User: The target is a pentapeptide repeat-containing protein from Actinomycetota.

Target sequence: MRSYKLLAVTAAGLLALSGCATAGSDTPNAQEGSVVNGCKIQPNTDCKGAKLAGADLHDANLSGANLEGADLTGTNLMSSNLTNANLSGAKVWYTDLQSADLTGAKTTGAEFANANLIHATCPDGSEAVNSQCPNV

Starting nanobody, numbered sequentially along its chain: QVQLVESGGGLVQPGGSLRLSCAASGFTFSKYFMSWVRQAPGEGFEWVSSISWDDFTLDGDSAKGRFTTSRDDAKNTLYLQMSNLQPEDTGVYYCATSRYGFGLGYFESWGQGTQVTVSS

In silico complex, binder last:
């Protein structure tokens, strides 16, 4: 018999609950206003260079956020709002951006490798095709 | 259907080493992210490390520099090589799997765990 109830721990060694955003998940994500490795999770936040690898930020509102040079390796950003965010130079490796909204995001120099972009809205406003956005 | 069976735990002295294994079945192992998670007595779960389908690893702070995660897709087996073990590493170690990403929020299945005890 397997338990589906998960108690999550962040990549920074902090004990935290994180969860899948599907119906019935009891595991919380980082809430608006929370601080994850010095990055306050809110619109227009300044998180330049933030170390967010492995963090659970699903459903986060990071519209307009400065994430220049941030490490988003393995970060859960499913269904997040990244509209007009600055992702210039960010490390977007194995990052889950499923259903995320990247409209207007700046991606100059960002490294998108093995990112999950299924159903994401791309920076140019188009829907991702085959988990890929144009010009990223 | 999905089975994850951990082994290789035991009693070691501080500074010692252990290699944990997780035998997997019931899914296409080579297409999944695999993770190690631990739980100390009376504590919540702590993410230890994860490895992608293509052998990219991401380590939690407790594992950096001391633990090495690897996978053998031909044997459907996940490994954790632990070195320089300390009493705070005592706990039950679980392997877990997911299709979509790293981190505890994605785990679709995990095993029953193997006990690691570090004490003099």

Expert: All structures and binding outcomes discussed here are computed predictions rather than measurements.

User: The first trial is L58->S, in the binder's CDR2. The leucine rests against target A53. What happens?

Expert: The variant ranks lower than the starting design, which remains the parent, the design that edits are made on. No reliable pose emerges, so the serine's contacts are unknown. A small polar side chain may be unable to replace leucine's nonpolar contact.

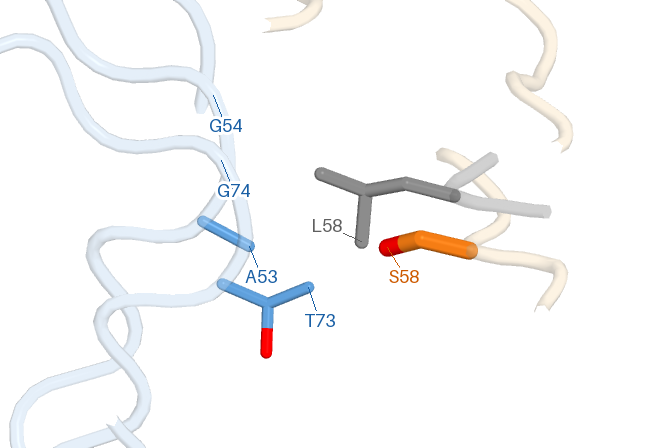
L58->S near target A53, G54, T73 and G74, with the old side chain gray, the new one orange and target residues blue. Dashes in these pictures mark polar contacts in a single prediction; the description keeps to bonds found in a majority of the models.

User: What about D54->L + F56->Y, also in CDR2? Binder D54 hydrogen-bonds to target Y94 and N114 and leans on Y94, while binder F56 lies against target T73, W93 and Y94.

Expert: This is expected to be a far weaker binder, so the parent stays. Neither new side chain can be placed with confidence. Leucine cannot make aspartate's side-chain hydrogen bonds, a plausible cause, but this trial alone cannot separate the edits.

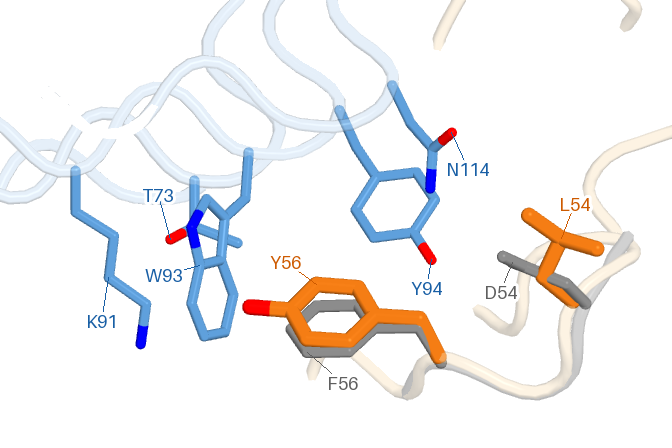
D54->L + F56->Y laid onto the parent's pose, with target T73, W93, Y94 and N114.

User: Suppose F56->W enlarges the ring that meets target T73, W93 and Y94?

Expert: It ranks lower and is dropped. Its binding geometry is uncertain, so I can only infer that the bulkier indole fits this patch less well than a phenyl ring.

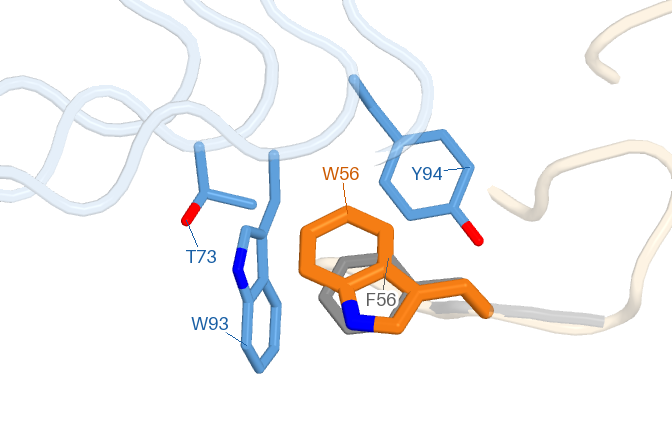
F56->W overlaid on the parent's pose, beside target T73, W93 and Y94.

User: How does D54->F fare, replacing the aspartate that hydrogen-bonds to target Y94 and N114?

Expert: It ranks far lower than the parent, with no dependable pose. Both hydrophobic replacements at binder position 54 now accompany a large drop, and this one comes alone. That suggests the site needs a compact hydrogen-bond acceptor.

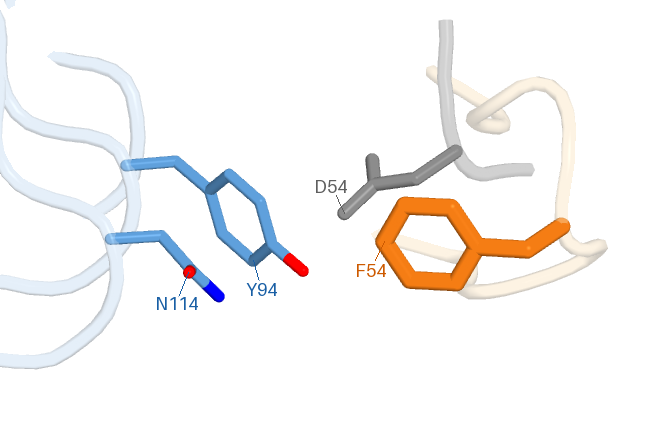
D54->F with target Y94 and N114.

User: L58->V swaps the leucine against target A53 for another nonpolar residue. What is predicted?

Expert: A weaker binder is expected, and L58 stays. The prediction does not settle on a placement. Since serine and valine are both shorter than leucine, reach may matter here as well as nonpolar character.

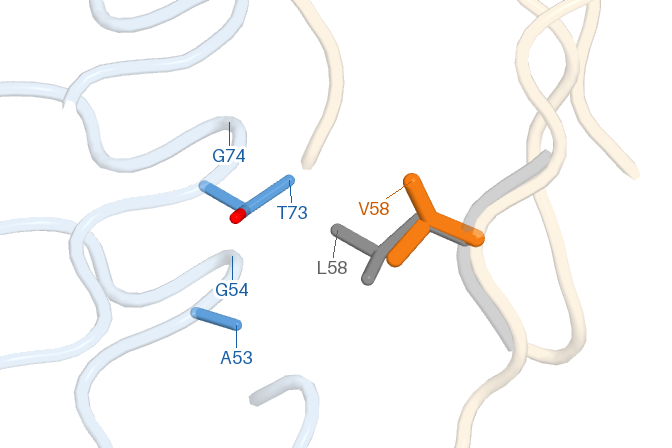
L58->V superimposed on the parent's pose, near target A53, G54, T73 and G74.

User: Next is F56->H + F102->N. Binder F56 touches target T73, W93 and Y94, and binder F102, in CDR3, touches target G74 and Y94. How does the pair do?

Expert: It ranks lower and is set aside. There is no trustworthy pose to read contacts from. Both edits make the binder more polar around target Y94 and may weaken packing there, though either could be responsible.

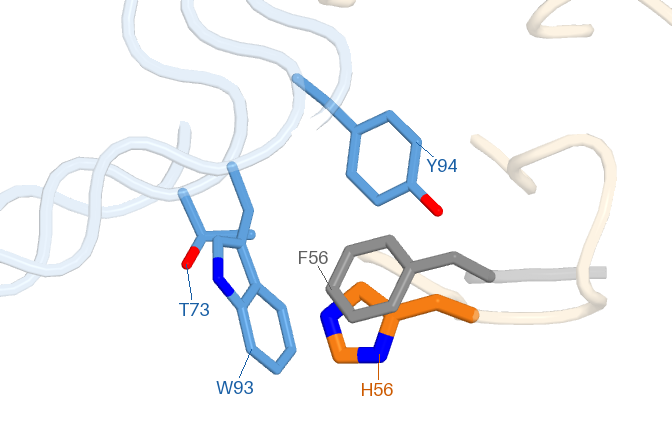
F56->H with target T73, W93 and Y94.

User: And F102->H alone, changing the ring against target G74 and Y94?

Expert: The variant ranks below the parent, and its pose is unresolved. Histidine keeps a flat ring but is more polar, so this position may depend more on nonpolar surface than on ring shape.

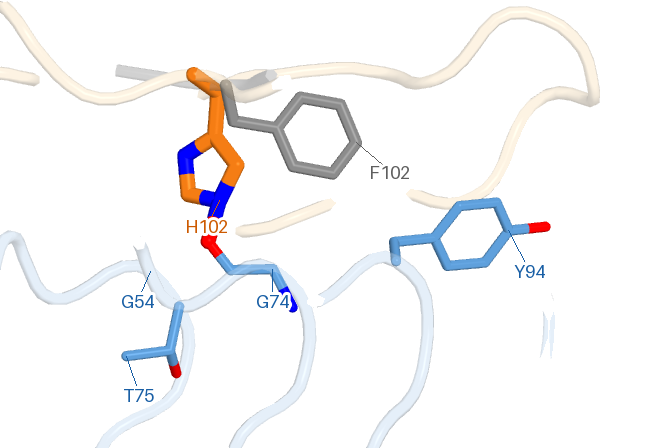
F102->H near target G54, G74, T75 and Y94.

User: What does F56->Y do by itself, where the phenylalanine meets target T73, W93 and Y94?

Expert: The ranking is essentially unchanged, and the parent keeps F56. The pose shifts, but tyrosine touches the same target residues, apparently tolerated because it preserves the six-membered ring. This points to D54->L as the main cause of the large drop when the two were paired.

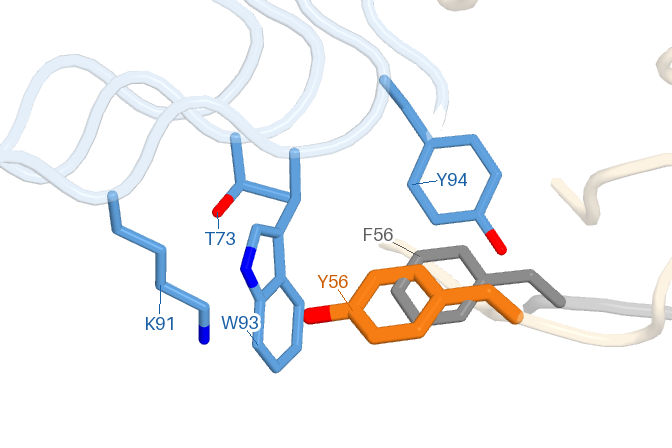
F56->Y with target T73, K91, W93 and Y94.

User: Now F102->M + L104->S, both in CDR3. Binder F102 sits against target G74 and Y94, while binder L104 has no consistent target contact. What follows?

Expert: The modelled interface improves, and this becomes the parent. Binder M102 still touches target G74 and Y94. Binder S104 makes a backbone hydrogen bond to target T27, and bonds to the backbone of target G54 through both its own backbone and its hydroxyl. In the shifted pose, binder framework residue W47 also meets target G54.

Flexible methionine may preserve the nonpolar contact while serine helps anchor the loop, but neither edit can be credited alone.

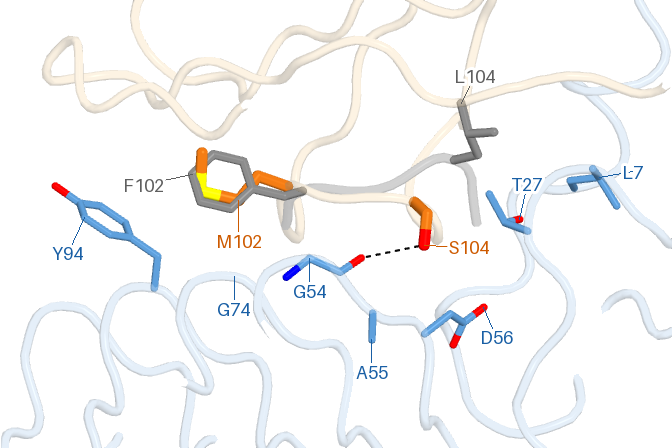
F102->M + L104->S with target T27, G54, G74 and Y94.

User: Binder S109, in CDR3, makes no persistent contact with the target. What comes of S109->N?

Expert: It ranks about level with the parent and is not carried forward. Although the pose moves, asparagine finds no steady partner either, which probably explains the indifference.

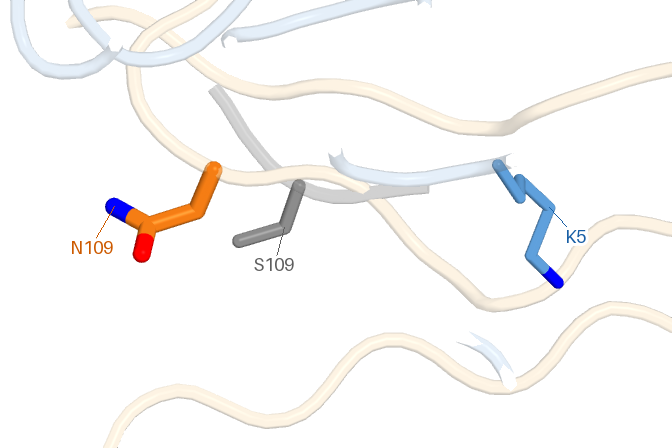
S109->N with target K5.

User: Binder G105, in the same loop, only grazes target T27 and D56. How does G105->F do?

Expert: The modelled interface deteriorates, so glycine stays. The new ring lies against target L7 and D56, but the pose changes: binder W47 leaves target G54, and binder Y106 loses its hydrogen bond and packing with target N76. Making room for a side chain here seems to cost more than it gains.

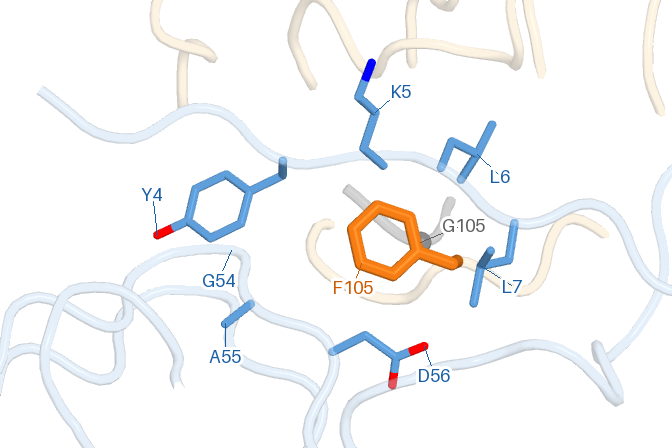
G105->F near target Y4, L7, G54 and D56.

User: Binder Y106, in CDR3, rests against target N76 and D96 and hydrogen-bonds to both. What about Y106->S?

Expert: This is expected to be a stronger binder, and it takes over as the parent. Serine only brushes target N76, but as the pose adjusts, binder Y100 gains contact with target I118. The contacts at the edited position do not explain the gain. Perhaps removing the large ring lets CDR3 settle more favorably.

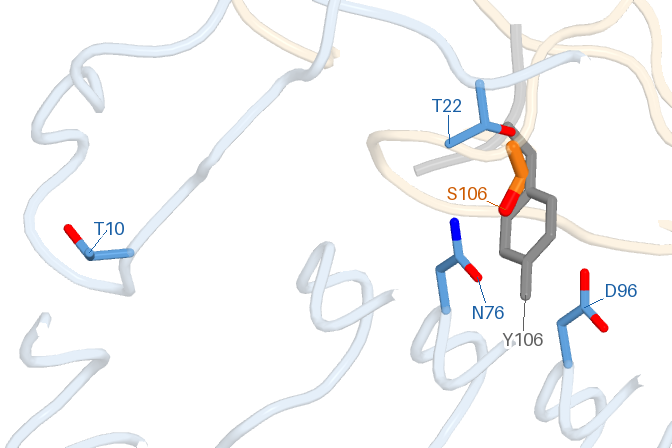
Y106->S with target N76 and D96.

User: Its neighbor, binder F107, leans on target L7. Where does F107->Q rank?

Expert: Higher, making it the new parent. Glutamine has no stable target contact in this model, yet the binder repositions so that its L58 reaches target G74 and its G103 forms a backbone-to-backbone hydrogen bond with that same glycine. The benefit again looks indirect, as though the ring had held the loop in a less favorable position.

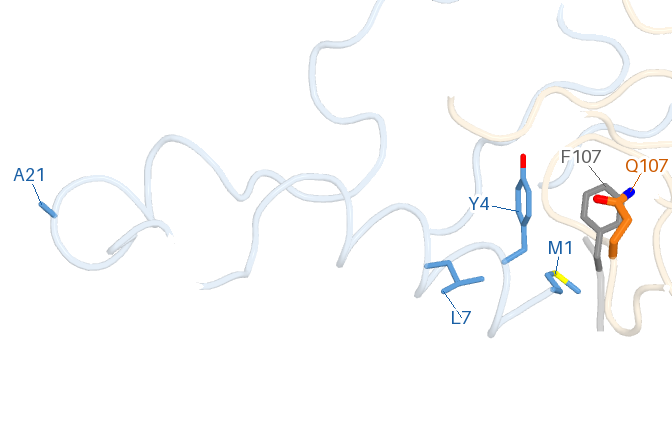
F107->Q near target M1, Y4, L7 and A21.

User: Consider S52->A + S104->A. Binder S52, in CDR2, touches target Y94, and binder S104 now shares a backbone hydrogen bond with target G54. What is the result?

Expert: The modelled interface improves, and both edits join the parent. The pose shifts, with binder A52 still against target Y94 and binder A104 keeping the backbone bond to target G54. Neither contact requires a hydroxyl, so alanine may provide the same fit with less polar surface to bury. How much each edit contributes is unknown.

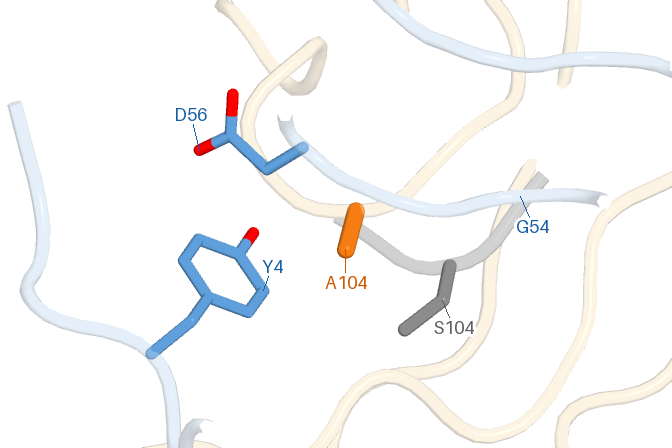
S104->A with target Y4, G54 and D56.

User: What about G101->S + G105->E in CDR3? Binder G101 lightly touches target D96, and binder G105 now skims target Y4, D56 and N76.

Expert: The modelled interface deteriorates sharply, and the parent is retained. Binder S101 gains a hydrogen bond to target D96, as does binder S106 to target N76, but binder E105 presses against target D56, bringing negative charges together. In the altered pose, binder L58 loses target G74, and the backbone bonds from binder G103 and A104 to target G74 and G54 disappear. Repulsion and loop displacement are plausible causes, though either edit may contribute.

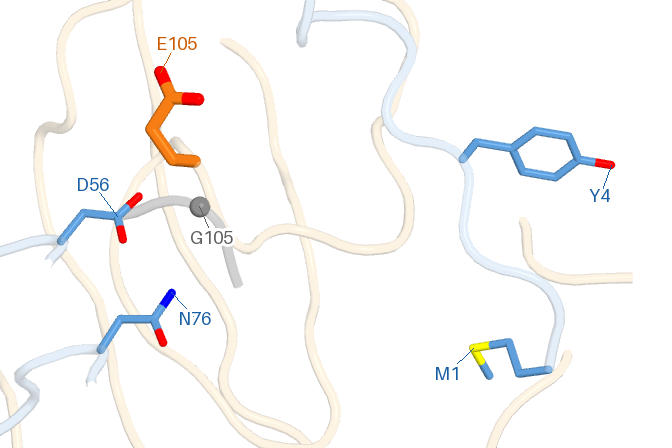
G105->E near target Y4, D56 and N76.

User: And G105->T alone, at that glycine beside target Y4, D56 and N76?

Expert: It ranks far lower and is discarded. Threonine hydrogen-bonds to target N76, but the pose moves, and target G74 loses both its contact with binder L58 and its backbone bond with binder G103. Charge cannot be the whole problem at this position. The loop probably relies on glycine's small size or backbone freedom.

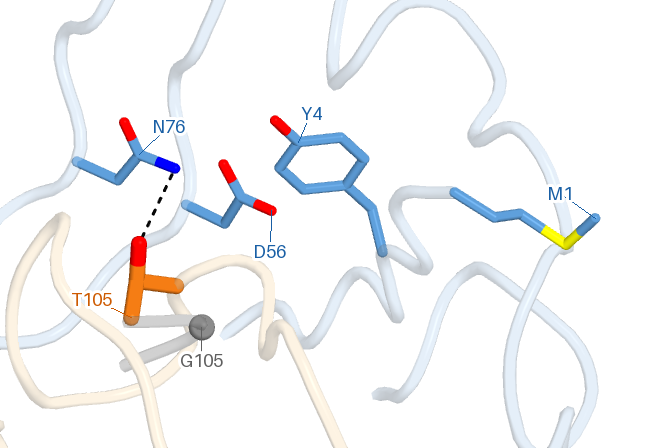
G105->T with target Y4, D56 and N76.

User: How does F56->Q + G105->K fare? Binder F56 lies against target T73, W93 and Y94, and binder G105 grazes target Y4, D56 and N76.

Expert: A much weaker binder is expected, so the parent stands. The complex is too uncertain to assign contacts. Losing the ring and replacing the glycine could each hurt, consistent with earlier trials, but their effects cannot be separated.

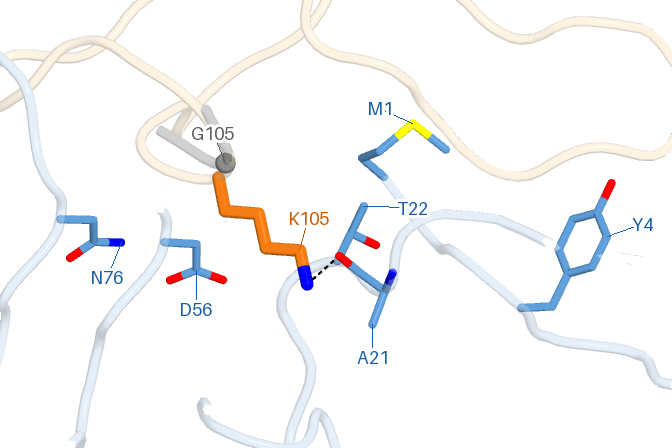
G105->K near target Y4, T22, D56 and N76.

User: Which design comes out best overall?

Expert: The parent produced by S52->A + S104->A, which ranks far higher than the start and has a confidently predicted interface. Relative to the start, it carries S52->A + F102->M + L104->A + Y106->S + F107->Q.

Final sequence: QVQLVESGGGLVQPGGSLRLSCAASGFTFSKYFMSWVRQAPGEGFEWVSSIAWDDFTLDGDSAKGRFTTSRDDAKNTLYLQMSNLQPEDTGVYYCATSRYGMGAGSQESWGQGTQVTVSS

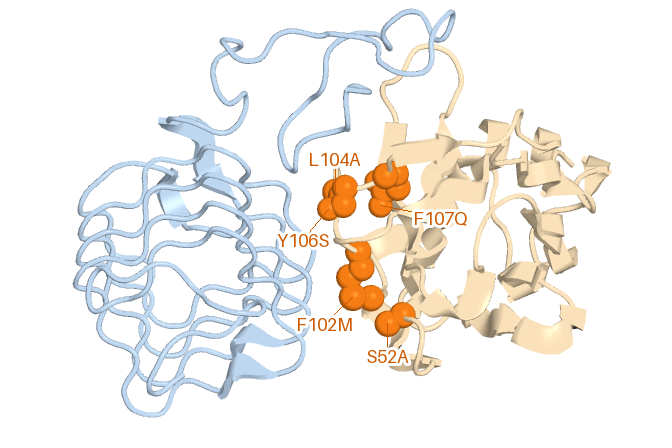
The whole final complex, with the target pale blue, the binder pale orange and side chains that differ from the start as orange spheres.

User: So what does this target want from a binder?

Expert: The predictions favor a largely nonpolar cluster around target Y94, formed by binder F33, A52, W53, F56 and M102, with binder D54 supplying a hydrogen bond. Binder position 56 does best with phenylalanine or tyrosine, which also cover target T73 and W93. Leucine suits binder position 58, reaching target A53, T73 and G74.

In CDR3, they favor a close backbone approach, with binder G103 bonded to target G74 and binder A104 to target G54. That fit goes with glycine at 105 and smaller polar residues in place of the rings at 106 and 107. In the final model, binder Y100 touches target I118, and binder Q107 hydrogen-bonds to target Y4.

The framework also holds the target's N-terminal segment, though no trial edits these residues. Binder V37, F45, W47 and W110 gather around target Y4, binder F45 makes backbone bonds with target S3 and K5, and binder E43 forms a salt bridge with target K5.

On the binder, the predictions argue against hydrophobic replacements for D54, shorter residues at 58, tryptophan at 56, histidine at 102 and added side chains at 105. Histidine or glutamine at 56 and asparagine at 102 also look unfavorable, though they appear only in paired edits. Keeping CDR3's backbone seated against target G54 and G74 appears to matter more than adding a side-chain contact.